Client: The target is a cupin domain-containing protein from Hyphomicrobiales.

Target sequence: MTGASQTVITRAEERPREAWDDPAKGSVAWHTLFSADITPTDSLSAGIAILPPGGTNPPHRHAEAELYFILEGNGVLTVDGLESPVGKGAAIFIPGQAWHSLRNEGDAELRLFYVFPTGRFSDVIYEFSD

Starting antibody Fv: VH: EVQLQESGAELMKPGASVKISCKATGYDITDYKMEWIKQRPGHSLEWIGEILVDSGITYYNEKVKGKVTFTADASSNTAYMQLSSLTSEDSAVYYCARFDHLTGYWGQGTTLTVSS VL: DIELTQSPATLSVTPGDSVSLSCRASQSVNGWLHWYQQKSHESPRLLIKYAKVLDSGIPSRFSGSGSGTDFTLSINSVETEDFGVYFCQQEVRHPYTFGGGTKLDIK

A model of the two together, with the target as the first chain:
Amino acid sequence: MTGASQTVITRAEERPREAWDDPAKGSVAWHTLFSADITPTDSLSAGIAILPPGGTNPPHRHAEAELYFILEGNGVLTVDGLESPVGKGAAIFIPGQAWHSLRNEGDAELRLFYVFPTGRFSDVIYEFSD
Amino acid sequence: EVQLQESGAELMKPGASVKISCKATGYDITDYKMEWIKQRPGHSLEWIGEILVDSGITYYNEKVKGKVTFTADASSNTAYMQLSSLTSEDSAVYYCARFDHLTGYWGQGTTLTVSS
Amino acid sequence: DIELTQSPATLSVTPGDSVSLSCRASQSVNGWLHWYQQKSHESPRLLIKYAKVLDSGIPSRFSGSGSGTDFTLSINSVETEDFGVYFCQQEVRHPYTFGGGTKLDIK
Repeated sequence: MTGASQTVITRAEERPREAWDDPAKGSVAWHTLFSADITPTDSLSAGIAILPPGGTNPPHRHAEAELYFILEGNGVLTVDGLESPVGKGAAIFIPGQAWHSLRNEGDAELRLFYVFPTGRFSDVIYEFSD
Repeated sequence: EVQLQESGAELMKPGASVKISCKATGYDITDYKMEWIKQRPGHSLEWIGEILVDSGITYYNEKVKGKVTFTADASSNTAYMQLSSLTSEDSAVYYCARFDHLTGYWGQGTTLTVSS
Repeated sequence: DIELTQSPATLSVTPGDSVSLSCRASQSVNGWLHWYQQKSHESPRLLIKYAKVLDSGIPSRFSGSGSGTDFTLSINSVETEDFGVYFCQQEVRHPYTFGGGTKLDIK
């Protein structure tokens, strides 16, 4: 293989589950689908994020804009203080530097596809609210 | 109704191999992961690993690396765990389970006794 | 590996008593914690998932609470069928791990 990007087909179950060690960073878990340090891909990184029932992805921001697509479940998205209910099939654009959070007030998992406009997920620097 | 039926108790000699089966009814095993758990007498439950039945992808606990192999047969709706080079440390009850976010389904357990 | 420490190891009670069982994780598991009951010579039975959601068919006398690293299973007014061993289990990262168990005995 050269260094060129290739078509990659994968799914969450084929990736390790990841989570923050710090409980202040919420209960979100995820599976990285594409990131240049894992896959022969560039320009985008993406994954599947999962919130357990009652779980949160607390207020955070990063320089990069982000896309969510809700695969399963219902939640409440907050962007710069504005709350919106979101559910299966919702496509969400979150502007770069916007404070955003997501909470799962239901009894089932909330699952979403997320995308960053960077080739590596590790290039996305998270800032959490205190 | 989802049920997981495991194969019967096994009495084995050291150095042998054994294959434990887990037949699912009430769902298609290719739709979910199958988990395997060990419980030795007087010990807690130990996660052995899992198989993603539709892709054949497996994850093993490092503690059982080289000891255990998971397989599955979609046409019989059955998952398998093979243990090789048996020792007395392998004497335990072995469970199959479906953990997944909707799960609480466990097989009845297969007792394996390895004696010299 | 994430270690789960359950306490007490054994709890002796009279039917009708209310009890709390503790599970402490060595790292945050943040709601990816499940509780199981195992009666003698039986397979484990899922009681509580995601720290606090009762599995289908589980009596309302069972409840779960906690987050991060500290979790509690509570049984209000213990019944004779509740005696057995209770395990917590984390599902936040591989390898999934179980606590050592709390045995609930009749006094």

Consultant: Nothing here is measured; structures and outcomes alike are computed predictions.

Client: Numbering each chain sequentially, with H: and L: for the antibody's heavy and light chains and no prefix for the target, tell me what L:Trp32His + L:Val53Trp does to affinity.

Consultant: It lowers predicted affinity sharply. In the starting design, which remains our reference, L:Trp32 in CDR-L1 lies against Arg17, Ala29, Ile50, Pro52 and Glu109 and hydrogen-bonds to the Ser27 backbone. L:Val53 in CDR-L2 touches Pro53. The variant cannot be placed reliably. Histidine may be too small and polar for that largely nonpolar patch, or the new tryptophan too bulky.

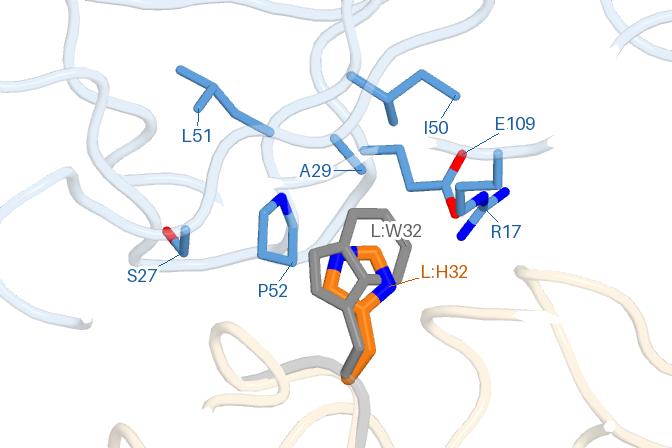
L:Trp32His overlaid on the reference pose near Ala29, Ile50 and Pro52, with the old side chain gray, the new orange and target residues blue. Dashes in these pictures mark polar contacts in a single prediction; the text counts only contacts that most of the models share.

Client: Does H:Ser55Ala + L:Val53Ile make this a weaker binder?

Consultant: Yes, it is predicted to be weaker. H:Ser55 in CDR-H2 only grazes Arg11 and Glu14, while L:Val53 rests on Pro53. The swaps remove a hydroxyl and add a carbon. With no dependable model of the new complex, the contacts don't explain why such modest changes hurt.

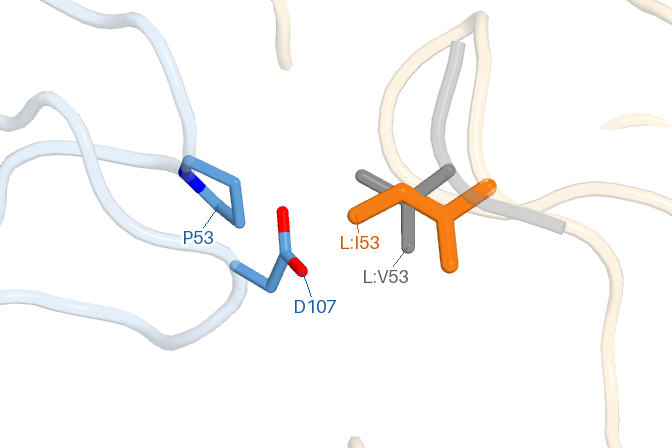
L:Val53Ile beside the target's Pro53 and Asp107.

Client: Classify the effect of L:Ser28Glu + L:Gly31Leu on affinity: enhancing, neutral or detrimental?

Consultant: Strongly detrimental, by prediction. In CDR-L1, L:Ser28 meets Pro23 and L:Gly31 just reaches Pro52; the variant's placement is uncertain. Replacing glycine could crowd the interface or strain the loop, and glutamate brings a charge beside a nonpolar ring.

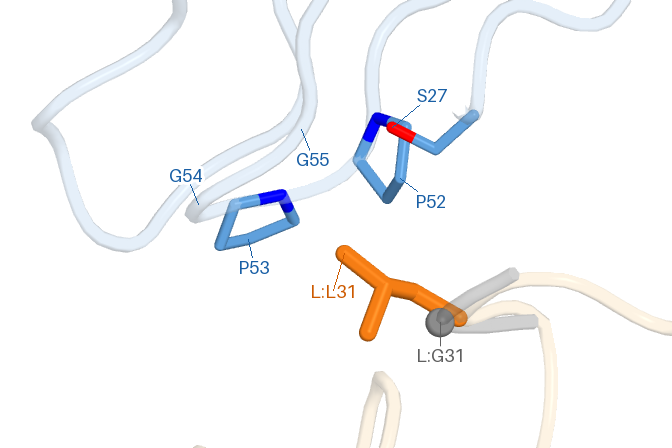
L:Gly31Leu with the target's Ser27, Pro52 and Pro53.

Client: Say whether L:Ser28Val + L:Trp32Glu raises binding.

Consultant: It doesn't; computed binding falls steeply. No trustworthy complex emerges to show what becomes of L:Ser28's contact with Pro23 or L:Trp32's broad footprint. Glutamate plausibly suffers from burial against Ala29, Ile50 and Pro52 and from repulsion by Glu109, though the valine may contribute.

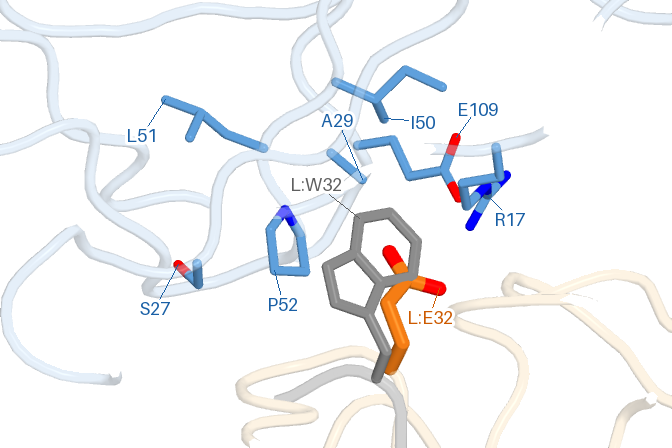
L:Trp32Glu overlaid on the reference pose near Ile50, Pro52 and Glu109.

Client: Estimate whether H:Asp54Glu + L:Arg93Phe improves, impairs or maintains binding.

Consultant: It likely impairs it, the prediction says. H:Asp54 in CDR-H2 forms a salt bridge with Arg11. L:Arg93 in CDR-L3 forms another with Asp21 and hydrogen-bonds to the Ala19 backbone. The new contacts are unresolved, but phenylalanine cannot make arginine's polar bonds, and the longer glutamate may misplace its charge.

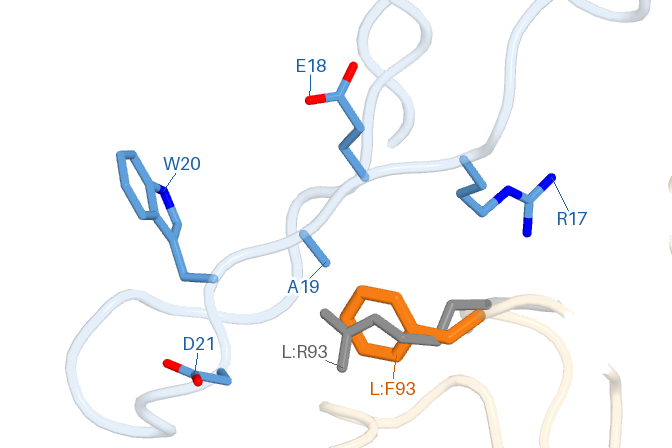
L:Arg93Phe alongside the target stretch from Arg17 to Asp21.

Client: Tell me what H:Leu52Asn + L:Trp32Phe does to affinity.

Consultant: It leaves predicted affinity about unchanged. H:Asn52 in CDR-H2 keeps leucine's contact with Glu13 and adds a hydrogen bond, and H:Ser55, H:Ile57 and H:Tyr59 also engage Glu13. L:Phe32 holds Ala29, Ile50 and Pro52 but gives up Arg17, Ser27 and Glu109. L:Ser28's contact with Pro23 and L:Arg93's bridge to Asp21 also go. Gains and losses may cancel, and the reference stays.

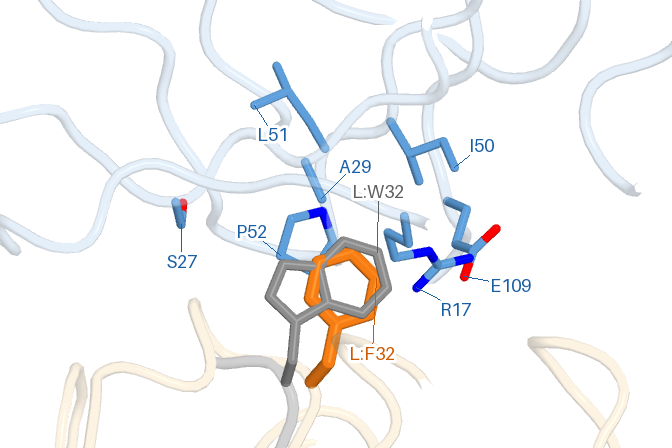
L:Trp32Phe among the target's Ser27, Ala29, Ile50 and Pro52.

Client: Does H:Leu52Tyr + H:His101Ser make this a weaker binder?

Consultant: No, it is predicted to be stronger, and it becomes the reference. H:Tyr52 still sits against Glu13, and H:Ser101 in CDR-H3 against Glu109. L:Asn30 gains a hydrogen bond to the Pro23 backbone, while L:Val53 leaves Pro53. Hydroxyl-bearing side chains may suit these acidic neighbours, but neither swap can be credited alone.

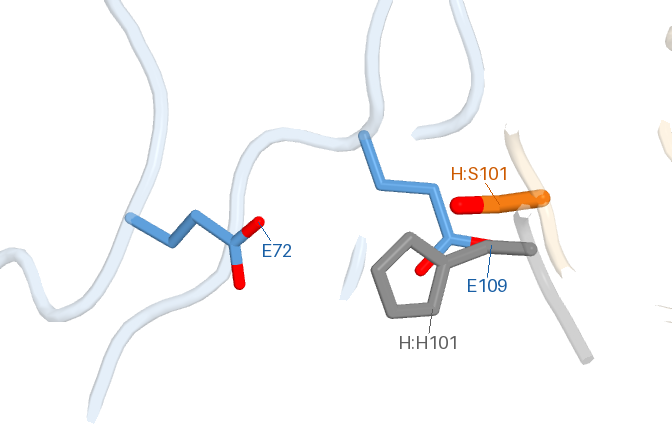
H:His101Ser with the target's Glu72 and Glu109.

Client: Classify H:Ser101His + L:Val92Thr: enhancing, neutral or detrimental?

Consultant: Detrimental to modelled affinity. The restored histidine touches Glu109 as serine does, and L:Thr92 in CDR-L3 skims Arg17 and Ala19 as valine does, so the contacts offer no explanation. A preference for H:Ser101 would fit this trial and the previous one, though both involve a second swap.

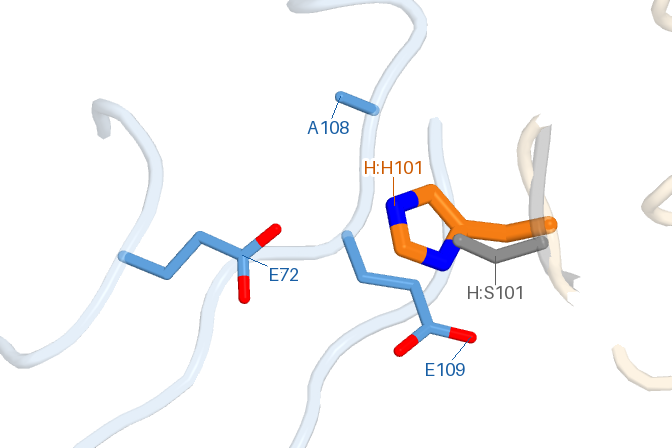
H:Ser101His near the target's Glu72, Ala108 and Glu109.

Client: Say whether L:Trp32Phe + L:Val92Leu raises binding.

Consultant: It does in the prediction, making this the new reference. L:Phe32 again narrows its footprint to Ala29, Ile50 and Pro52, while the longer L:Leu92 presses against Arg17, perhaps replacing what tryptophan supplied there. L:Asn30 trades its hydrogen bonds to the Pro23 and Gly26 backbones for one to the Val28 backbone, and L:Val53 now meets Pro53 and Asp107.

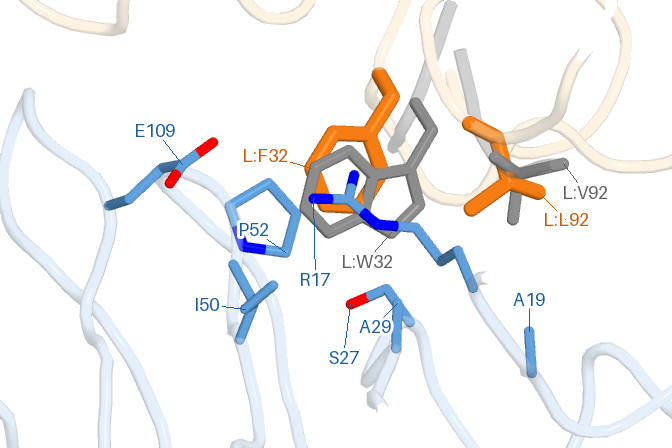
L:Trp32Phe + L:Val92Leu with the target's Arg17, Ala29, Ile50 and Pro52.

Client: Estimate whether H:Phe99Pro + L:Arg93Leu improves, impairs or maintains binding.

Consultant: It is expected to maintain it, so the reference stands. Neither H:Phe99 nor its replacement in CDR-H3 consistently reaches the target. L:Arg93 hydrogen-bonds to the Arg17 backbone in this reference, whereas leucine only brushes Arg17 and Glu18; L:Leu92 shifts from Arg17 to Ala19. The arginine's charge seems dispensable here.

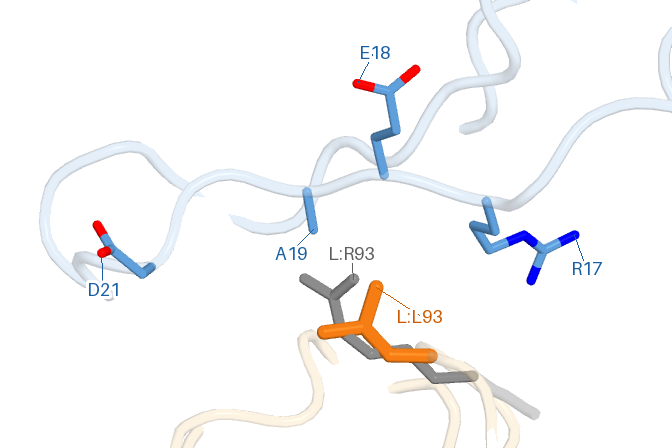
L:Arg93Leu beside the target's Arg17, Glu18, Ala19 and Asp21.

Client: Tell me what H:Tyr52Trp + L:Tyr50Gln does to affinity.

Consultant: It greatly lowers computed affinity. L:Tyr50 in CDR-L2 lies against Pro52, Pro53 and Glu109 and hydrogen-bonds to that glutamate, while H:Tyr52 rests on Glu13. The variant has no convincing bound arrangement. Aromatic rings pair well with prolines, so glutamine probably sacrifices useful packing, although tryptophan might also crowd Glu13.

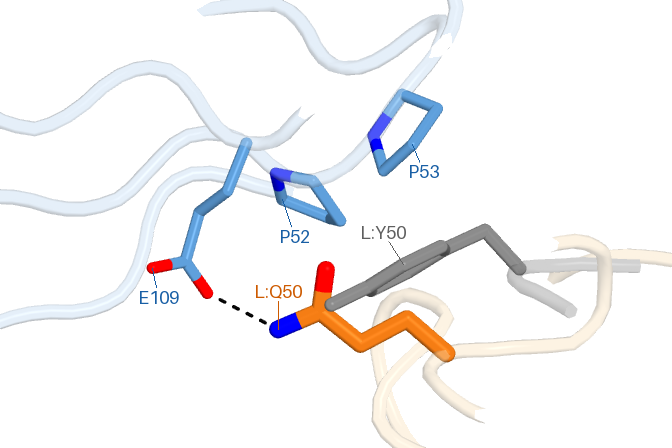
L:Tyr50Gln with the target's Pro52, Pro53 and Glu109.

Client: Does H:Leu102Glu + H:Thr103Gly make this a weaker binder?

Consultant: No, predicted binding is essentially unchanged, and the pair is not adopted. These CDR-H3 positions make no lasting target contact before or after, which may be why both a new charge and a lost side chain are tolerated.

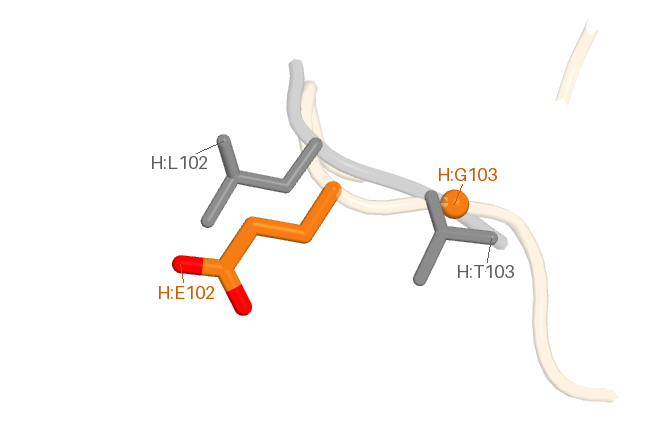
H:Leu102Glu + H:Thr103Gly, with no target residue close enough to draw.

Client: Classify H:Asp54Ser + L:Val53Lys: enhancing, neutral or detrimental?

Consultant: Detrimental, as modelled. H:Asp54 pairs with Arg11, though it lies near the like-charged Glu13; serine loses touch with the target. L:Lys53 keeps valine's contact with Asp107 but not with Pro53. Losing the salt bridge, the proline contact or both apparently outweighs any relief from repulsion.

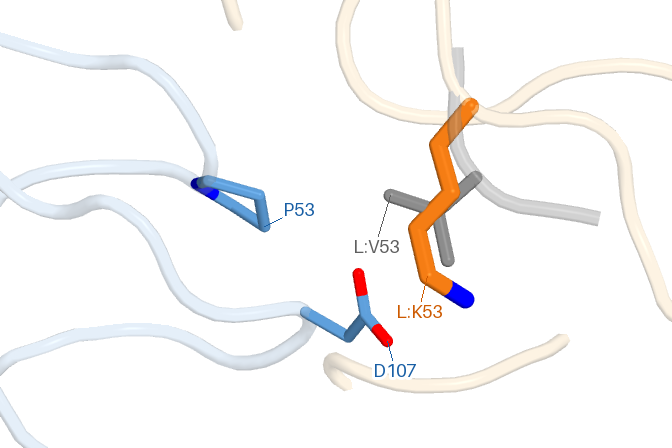
L:Val53Lys next to the target's Pro53 and Asp107.

Client: Say whether H:Thr103Gly + L:Arg93Phe raises binding.

Consultant: It does, by prediction, and this becomes the reference. H:Gly103, like threonine, has no stable target contact. L:Phe93 exchanges arginine's hydrogen bond to the Arg17 backbone for packing against Arg17 and Glu18, where a broad ring may cover more than leucine can. That is the likelier source of the gain, though it isn't isolated. The same swap fares worse in the fifth trial, but there it accompanies H:Asp54Glu and removes a bridge to Asp21.

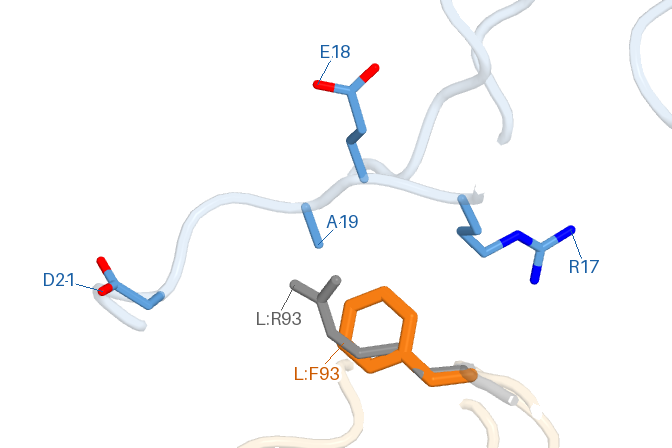
L:Arg93Phe with the target's Arg17, Glu18, Ala19 and Asp21.

Client: Estimate whether H:Ser55Leu + L:Phe32Leu improves, impairs or maintains binding.

Consultant: It is expected to impair it severely. H:Leu55 settles against Arg11, which serine only grazes, and H:Asp54 no longer sits close to Glu13. But L:Leu32 keeps only Pro52, losing Ala29 and Ile50. The missing aromatic ring is the more plausible cause, although H:Leu55 cannot be cleared.

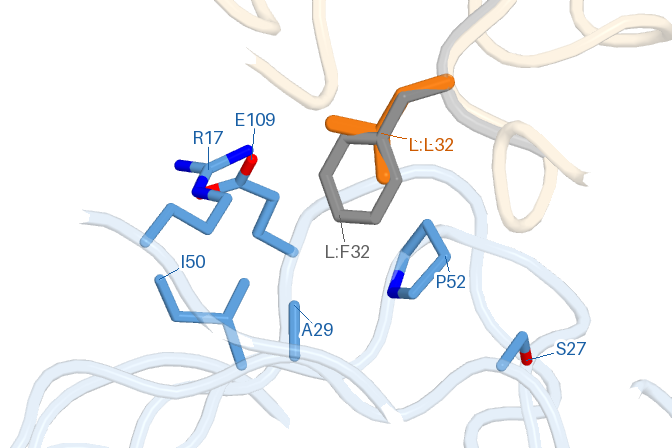
L:Phe32Leu among the target's Ala29, Ile50 and Pro52.

Client: Which design comes out best overall?

Consultant: The one from the fourteenth trial, carrying H:Leu52Tyr + H:His101Ser + H:Thr103Gly + L:Trp32Phe + L:Val92Leu + L:Arg93Phe. It is predicted to be far better than the start, with a confidently modelled interface.

Its sequence: VH: EVQLQESGAELMKPGASVKISCKATGYDITDYKMEWIKQRPGHSLEWIGEIYVDSGITYYNEKVKGKVTFTADASSNTAYMQLSSLTSEDSAVYYCARFDSLGGYWGQGTTLTVSS VL: DIELTQSPATLSVTPGDSVSLSCRASQSVNGFLHWYQQKSHESPRLLIKYAKVLDSGIPSRFSGSGSGTDFTLSINSVETEDFGVYFCQQELFHPYTFGGGTKLDIK

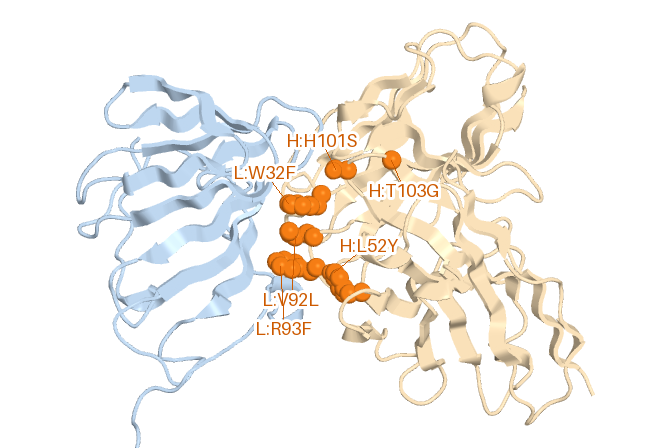
The whole complex, with the target pale blue, the binder pale orange and side chains that differ from the start as orange spheres.

Client: What does this target want from a binder?

Consultant: The predictions favor aromatic rings on its nonpolar patch: L:Phe32, or tryptophan, over Ala29, Ile50 and Pro52, and L:Tyr50 across Pro52 and Pro53 with a hydrogen bond to Glu109. Beside them they favor a compact L:Val53. Near Arg17 and Glu18 they favor hydrophobic L:Leu92 and L:Phe93, with the backbone of L:Glu91 bonding to Arg17.

On the heavy chain, the favored design places H:Tyr52, H:Ile57 and H:Tyr59 along Glu13 and Glu14, acidic H:Asp54 opposite Arg11, and small H:Ser101 against Ala108. H:99, H:102 and H:103 appear tolerant.

The predictions argue against histidine, glutamate or leucine at L:32, losing the ring at L:50, enlarging L:28, L:31 or L:53, and replacing H:Asp54 or H:Ser55. Since the swaps come in pairs, each single-position preference is an inference, and the best supported is a large, nonpolar aromatic ring at L:32.